# A nanobody against a Hyphomicrobiales plasmid stabilization protein

The nanobody covers a helical face of the target, a plasmid stabilization protein from Hyphomicrobiales, together with the adjoining N-terminal strand. This surface mixes aliphatic side chains with several acidic ones. All structures and outcomes here are computed, with binding judged from predicted interfaces and never measured.

Target sequence: MIVVLTNEAKADLERIGDFIAADNPRRAETFIAELLDRCLRLAEMPQAYPLIPRYEQSGIRRRPYENYLVFYRVTQTRVEILHILNGAQDYESILFPQS

Starting nanobody: QVQLVESGGGLVQAGGSLRLSCAASGSILFILEMGWYRQAPGKQREVVATSGRFGSPKYADSVKGRFTISRDNDKNTVDLQMNNLKPEDTADYYCRANATSTTSPPRDYWGQGTQVTVSS

Predicted starting complex, target first:
Amino acid sequence: MIVVLTNEAKADLERIGDFIAADNPRRAETFIAELLDRCLRLAEMPQAYPLIPRYEQSGIRRRPYENYLVFYRVTQTRVEILHILNGAQDYESILFPQS
Amino acid sequence: QVQLVESGGGLVQAGGSLRLSCAASGSILFILEMGWYRQAPGKQREVVATSGRFGSPKYADSVKGRFTISRDNDKNTVDLQMNNLKPEDTADYYCRANATSTTSPPRDYWGQGTQVTVSS
């Protein structure tokens, strides 16, 4: 089973890295590597982390790391990383935009 | 599978310029660092310049002010502009990427190298 990043998740990683790098470029690199490692390890037990409460039918799960949440879904062949967002954000509006 | 392909090497007179290019392709998840290394006959491979995804480029003291590394994250390429070349710059030049593949944690990938010869 392979892990893939959506374009949105890649943009999230770049934003997180740039934010940390404003004060500590070395820590930005190590932290992004830590997040990527956590993304890759999801393939070992893809269903280990819970579905989002009230949005269980979306199939989207969340895996915490530090102040961030890794949002992903599992298909038959891959783990798709959809977003990586700060847990203090209104991430439900980002993941589930309603009209 | 991550693959690196270098280009741009060749023969140049001292004081001249060359531009090396390296493109990464394959099952790439995220590239954390790209850089250029070189090895002259009978010497150990040494770092020339590196570019991390977040932060400023770093250069060997012997090339500062003469060489410029640039990176394009959309194309997964890294270039090395080499100006005011000296015979001491003669070496095989290797591209390196530290990257996460779709199945593997961060590791180093290397190109096959491109020869730069600087004649006096």

Numbering runs sequentially along each chain, without an antibody scheme. Target residues are always marked as such, and all others belong to the binder.

At the start, CDR1 residues Leu29 and Phe30 cover a hydrophobic patch made of target Val4, Leu5, Leu13, Ile32, Leu36 and Leu40, while Glu33 lies near the like charge of target Glu29. In CDR2, Arg53 forms a salt bridge with target Glu14, and Phe54 rests on the helical face. CDR3 reaches target Ile2, Val3 and Leu40. Each design is made from and compared with the reference, the best design so far, which is initially this starting nanobody.

1. The CDR3 mutation p.Thr102Gln outperforms the reference in silico. Gln102 keeps threonine's main-chain hydrogen bond with target Val3 and adds packing against target Ile2 and Val3. The longer side chain probably lies along the strand more easily than a short, branched one. This design becomes the reference.

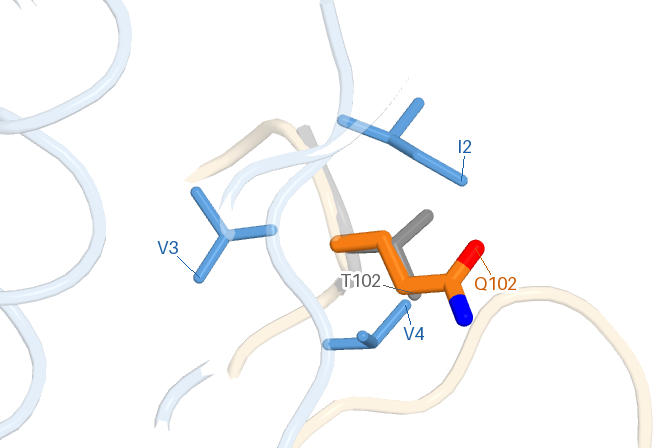
The p.Thr102Gln site beside target Ile2, Val3 and Val4, with the old side chain gray, the new one orange and target residues blue. The close-ups each come from a single predicted structure, whose polar contacts are dashed; the text counts only contacts that most of the models share.

2. With p.Leu29Tyr in CDR1, the design underperforms in silico by a wide margin. Tyrosine stays against target Val3, Val4 and Leu5 and hydrogen-bonds to the backbone of target Val3, but gives up leucine's contacts with target Leu36 and Leu40. Gln102 also loses its hold on target Val3. A large, polar-tipped ring seems a poor fit between strand and helix, and Leu29 stays.

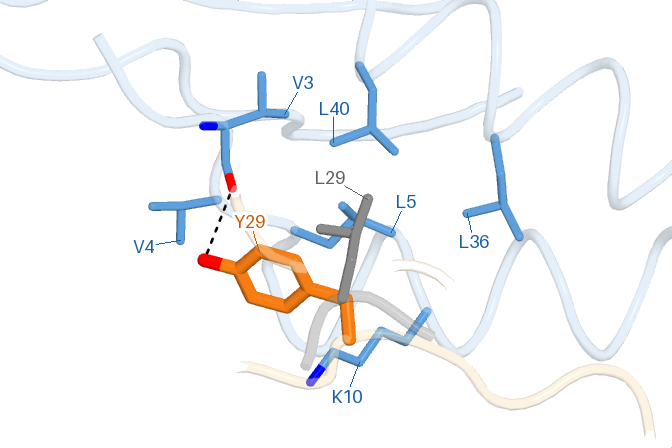
The p.Leu29Tyr site among target Val3, Val4, Leu5, Leu36 and Leu40.

3. The design carrying p.Thr100Val in CDR3 roughly matches the reference in silico. Valine has nearly threonine's shape and meets the same target Leu36 and Leu40. Gln102 loses its hydrogen bond and packing with target Val3, which may offset any benefit from replacing a hydroxyl with a methyl. Thr100 is retained.

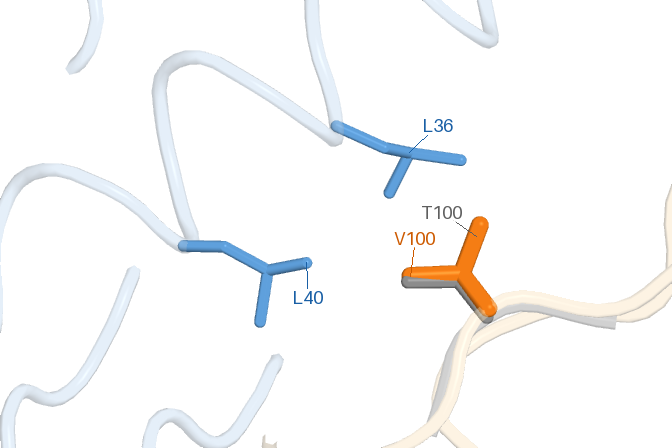
The p.Thr100Val site with target Leu36 and Leu40.

4. Further along CDR3, p.Pro105Asp performs about level with the reference. Proline only grazes target Leu40, whereas aspartate forms a salt bridge with target Arg41 but also approaches the negative charge of target Asp37. Attraction and repulsion plausibly cancel. Leu32 gains contact with target Ala33, but the mutation is not carried forward.

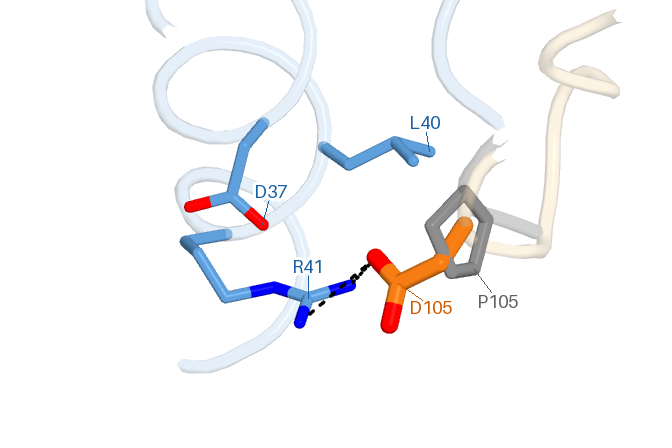
The p.Pro105Asp site near target Asp37, Leu40 and Arg41.

5. Together, p.Ser56Ala in CDR2 and p.Ser101Thr in CDR3 outperform the reference in silico. Before and after, position 56 has no persistent target contact and position 101 merely brushes target Leu40. Elsewhere, Arg53 gains a backbone hydrogen bond to target Glu29, and Leu29 loses contact with target Leu36. Contacts at the mutated sites do not explain the gain, and neither mutation can be credited alone. Both enter the reference.

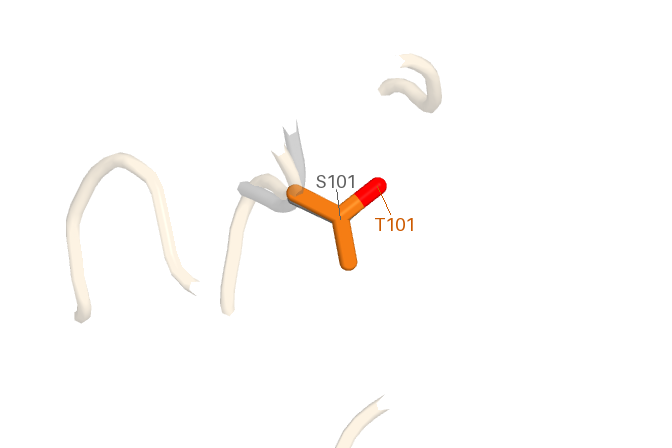
The p.Ser101Thr site, with no target residue near enough to draw.

6. The CDR2 pair p.Arg53Leu and p.Phe54His underperforms heavily in silico. Leu53 meets target Ile32 but forfeits arginine's salt bridge with target Glu14 and backbone hydrogen bond to target Glu29. Phe54 spans target Glu14, Gly17, Asp18, Ala28, Glu29 and Ile32, whereas histidine engages only target Asp18, through packing and a hydrogen bond. CDR3 also loses contacts with the target strand. New contacts from Phe30 to target Lys10 and from Asn73 to target Glu14 apparently cannot compensate, and the pair is dropped.

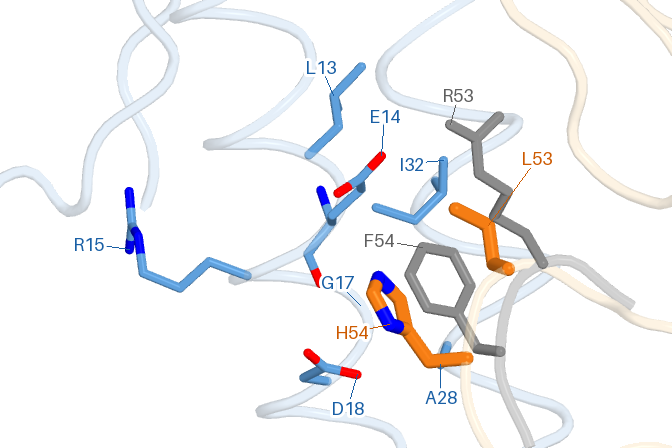
The p.Arg53Leu and p.Phe54His sites with target Glu14, Gly17, Asp18, Ala28 and Ile32.

7. Combining p.Gln102Gly and p.Ser104Ile in CDR3 gives a design that strongly underperforms in silico. Glycine preserves the main-chain hydrogen bond with target Val3 but loses glutamine's packing on the strand, and Ile104, like serine, only skims target Leu40. Leu29 parts from target Val3 and Leu40, and Arg53 loses its bond to target Glu29, although Leu32 picks up target Leu36. Lost packing and a more flexible loop are plausible causes, but the two mutations cannot be separated. Neither is kept.

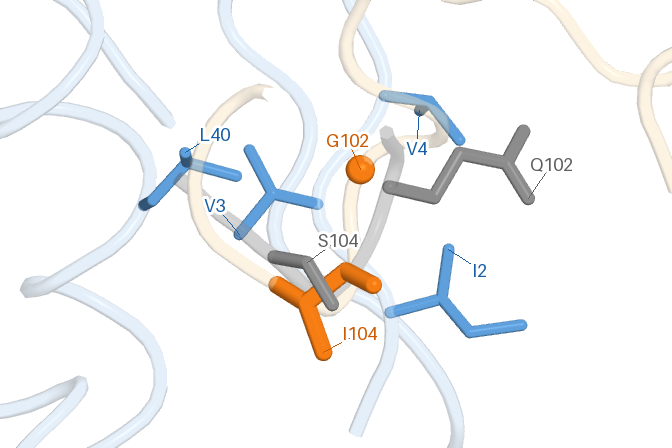
The p.Gln102Gly and p.Ser104Ile sites with target Ile2, Val3, Val4 and Leu40.

8. A design with p.Leu32Met in CDR1 and p.Ser104Lys and p.Pro106Ala in CDR3 outperforms in silico. Where leucine hardly reaches the helix, flexible, unbranched methionine settles against target Glu29, Ile32 and Ala33. Position 104 remains at the fringe of target Leu40, and position 106 still has no lasting contact. Pro105 now rests on target Leu40, while Arg53 loses its backbone bond to target Glu29. The added packing may explain the gain, though no mutation is isolated. All three join the reference.

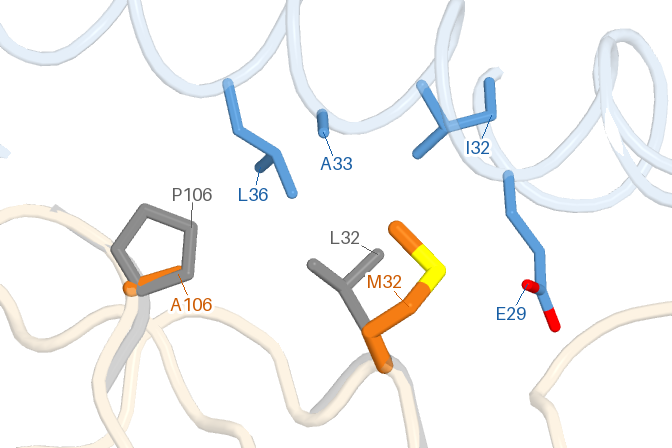
The p.Leu32Met and p.Pro106Ala sites, shown with target Glu29, Ile32, Ala33 and Leu36.

9. Near the base of CDR3, p.Asn98Tyr underperforms the reference in silico. Asparagine makes no consistent target contact, and tyrosine only just reaches target Glu29. Leu29 and Thr100 gain packing with target Leu36, while Phe54 loses packing with target Glu29. These mixed changes do not clearly explain the decline. Asn98 stays.

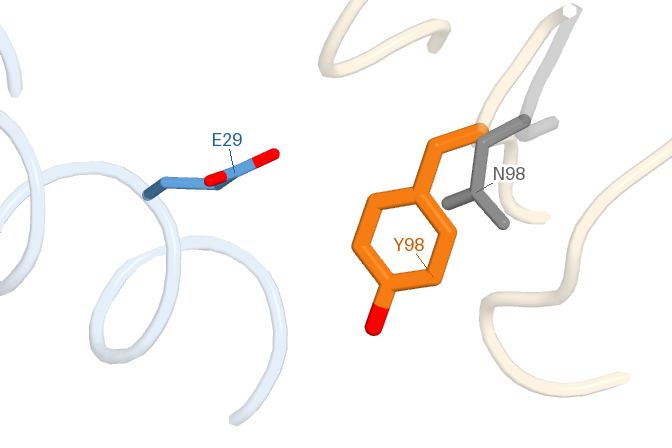
The p.Asn98Tyr site with target Glu29.

10. With p.Phe54Leu in CDR2 and p.Gln102Lys and p.Pro105Gly in CDR3, the design underperforms severely in silico. The original residues contact the helical face, the target strand and target Leu40, respectively. The mutant cannot be placed reliably on the target, so its contacts are unknown. Disturbing these separate regions at once may be too much, and the reference stands.

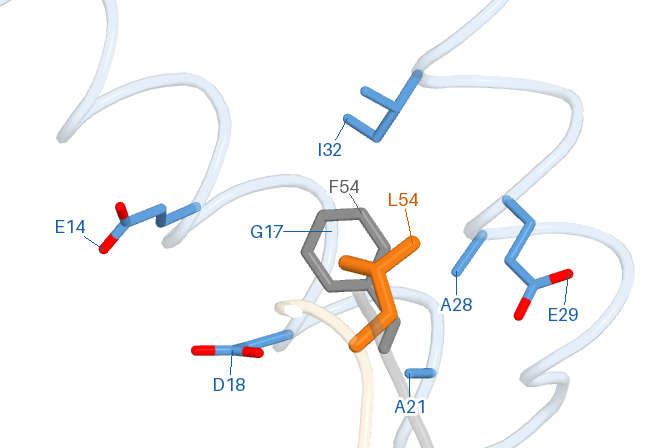
The p.Phe54Leu site with target Glu14, Gly17, Asp18, Ala28, Glu29 and Ile32.

11. On its own, p.Gly52Ala in CDR2 is about even with the reference in silico. Glycine's faint contact with target Glu29 disappears, as does Phe54's packing on that residue. The added methyl appears tolerated without offering the target anything, and it is not adopted here.

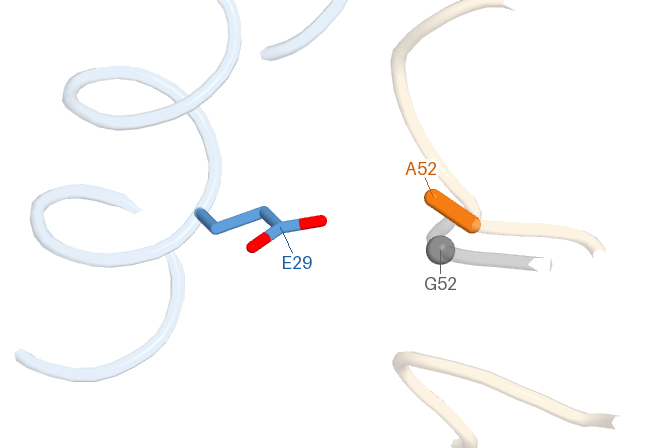
The p.Gly52Ala site with target Glu29.

12. The neighboring CDR2 mutations p.Phe54Asn and p.Gly55Asp greatly underperform in silico. Asparagine touches target Gly17 and hydrogen-bonds to target Asp18, covering much less than the phenyl ring does. Asp55, like glycine, sits at the edge of target Pro25. Phe30 gains target Leu5, while Met32 loses target Ala33. Reduced packing is a likely cause, and extra negative charge near an acidic surface may contribute. Both mutations are discarded.

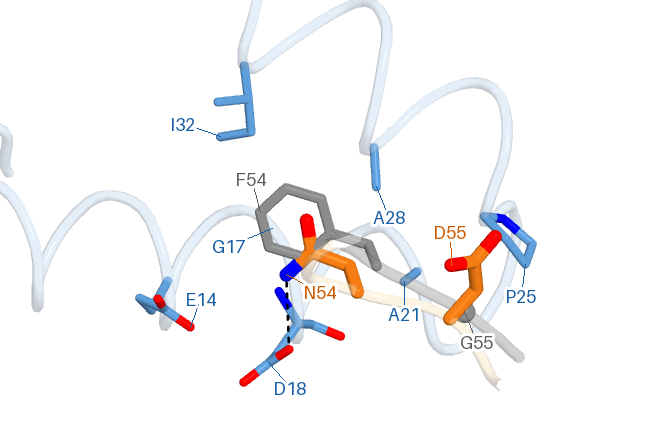
The p.Phe54Asn and p.Gly55Asp sites with target Gly17, Asp18, Pro25 and Ala28.

13. Introducing p.Leu29Arg in CDR1 with p.Phe54Ile and p.Gly55Trp in CDR2 makes the design underperform sharply in silico. No dependable bound arrangement emerges, so only the old contacts guide interpretation. A charge replaces leucine against aliphatic target residues, a branched side chain replaces the flat ring, and a bulky indole replaces glycine near target Pro25. Any of these could be disruptive, and none is kept.

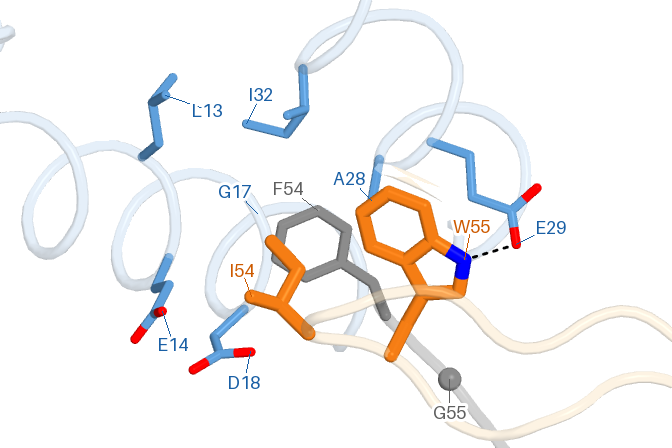
The p.Phe54Ile and p.Gly55Trp sites with target Glu14, Gly17, Asp18, Glu29 and Ile32.

14. Pairing p.Phe54Met in CDR2 with p.Pro105Tyr in CDR3 underperforms by a large margin in silico. The predicted complex is too uncertain to show what replaces the ring's broad contact or proline's contact with target Leu40. Hydrophobicity alone may be insufficient at position 54, but tyrosine could also upset CDR3. The reference is unchanged.

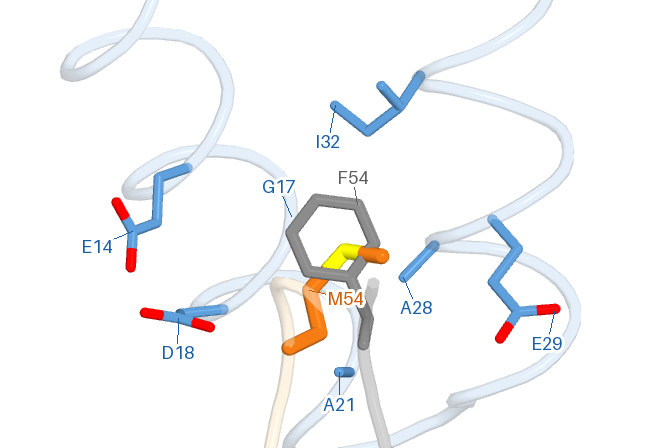
The p.Phe54Met site with target Glu14, Gly17, Asp18, Ala21, Ala28 and Ile32.

15. The combination of p.Phe30Gly in CDR1 and p.Gly52Ala in CDR2 outperforms the reference in silico. Phe30's packing on target Leu13, Ile32 and Leu36 shrinks to a glancing contact with the last, and position 52 remains marginal to target Glu29. Arg53 and Phe54 both gain backbone hydrogen bonds to target Glu29, although Phe54 stops packing against it. Since p.Gly52Ala alone is neutral in design 11, the gain appears to need p.Phe30Gly, by itself or in combination. Removing the ring may let the loops settle differently against the helix. Both mutations are carried forward.

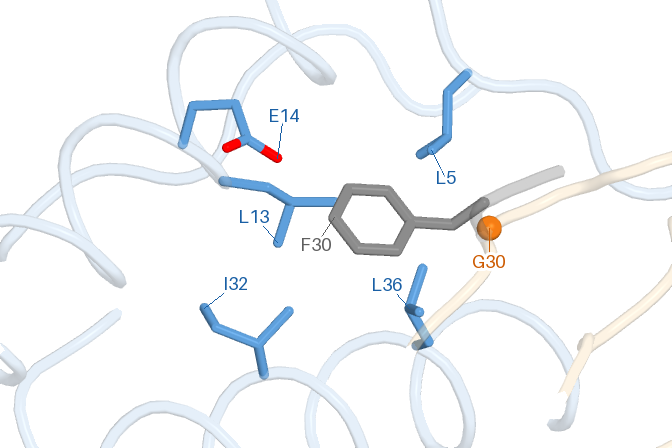
The p.Phe30Gly site with target Leu5, Leu13, Glu14, Ile32 and Leu36.

16. Adding p.Gly30Ala in CDR1 and p.Phe54Leu in CDR2 yields a design that underperforms drastically in silico. Its position on the target is unresolved, leaving no new contacts to compare. Gly30 has little contact to lose and Phe54 has much, so loss of the ring is the likelier cause, though a need for glycine's backbone freedom is not excluded. The reference keeps both residues.

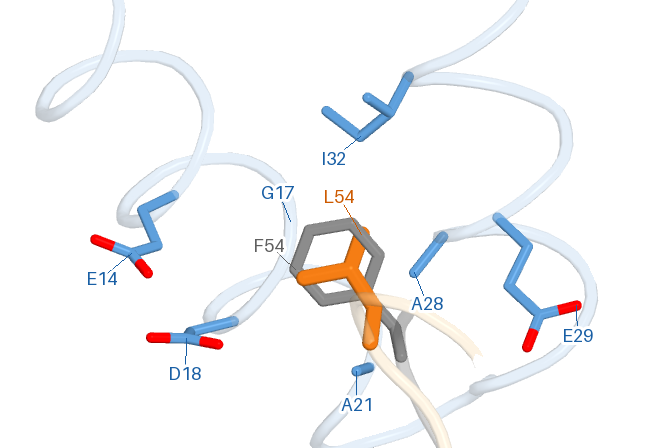
The p.Phe54Leu site among target Glu14, Gly17, Asp18, Ala21, Ala28 and Ile32.

17. With p.Glu33Lys in CDR1 and p.Phe54Lys in CDR2, the design underperforms in silico. Position 33 scarcely contacts target Glu29 with either charge. Lys54 forms salt bridges with target Glu14 and Asp18, keeps packing on target Gly17, Ala28 and Ile32, and retains the backbone bond to target Glu29. Arg53 also gains contact with target Ile32. Lysine's long chain and positive tip may partly replace the ring, which would fit a milder loss than in the other Phe54 designs. The pair is not adopted.

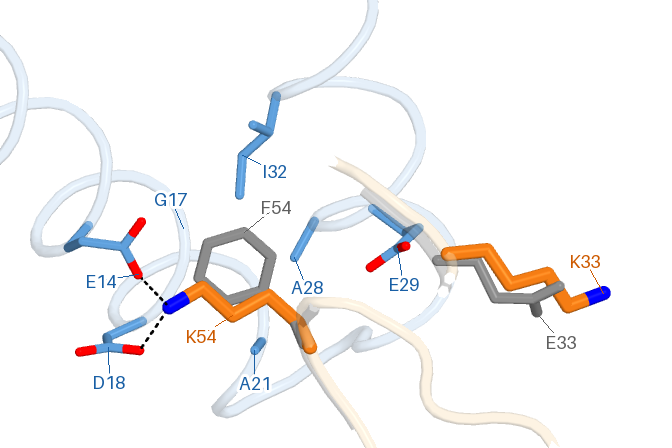
The p.Glu33Lys and p.Phe54Lys sites with target Glu14, Gly17, Asp18, Glu29 and Ile32.

Design 15 is the best overall and far outperforms the starting nanobody in silico, with a confidently predicted interface. It carries p.Phe30Gly, p.Leu32Met, p.Gly52Ala, p.Ser56Ala, p.Ser101Thr, p.Thr102Gln, p.Ser104Lys and p.Pro106Ala.

Final nanobody: QVQLVESGGGLVQAGGSLRLSCAASGSILGIMEMGWYRQAPGKQREVVATSARFGAPKYADSVKGRFTISRDNDKNTVDLQMNNLKPEDTADYYCRANATTQTKPARDYWGQGTQVTVSS

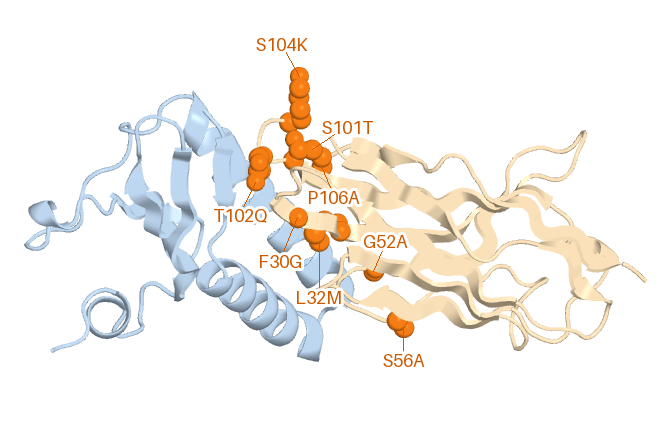
The whole final complex, with the target pale blue, the binder pale orange and side chains that differ from the start as orange spheres.

On the target's helical face, the predictions favor phenylalanine at binder position 54, where a flat, nonpolar ring can lie over the small target residues Gly17 and Ala28 and reach their neighbors. Every design that replaces it underperforms, although each also carries another mutation. Beside it, the favored design has Arg53 paired with target Glu14, and backbone hydrogen bonds from CDR2 to target Glu29.

In CDR1, the predictions favor an aliphatic Leu29 bridging the target's strand and helix and, alongside their companion mutations, a flexible Met32 and a minimal Gly30. In CDR3, they favor Gln102, which adds packing to a main-chain bond with target Val3. Thr103 on target Ile2, and Thr100 and Pro105 on target Leu40, complete the interface, with valine tolerated at 100 and aspartate at 105.

The changes to avoid, on these predictions, are tyrosine at 29 or 98 and combinations that remove Phe54 or strip the side chain from 102. New hydrogen bonds or salt bridges do not by themselves ensure stronger predicted binding, especially when they come at the cost of the nonpolar fit at 29 and 54.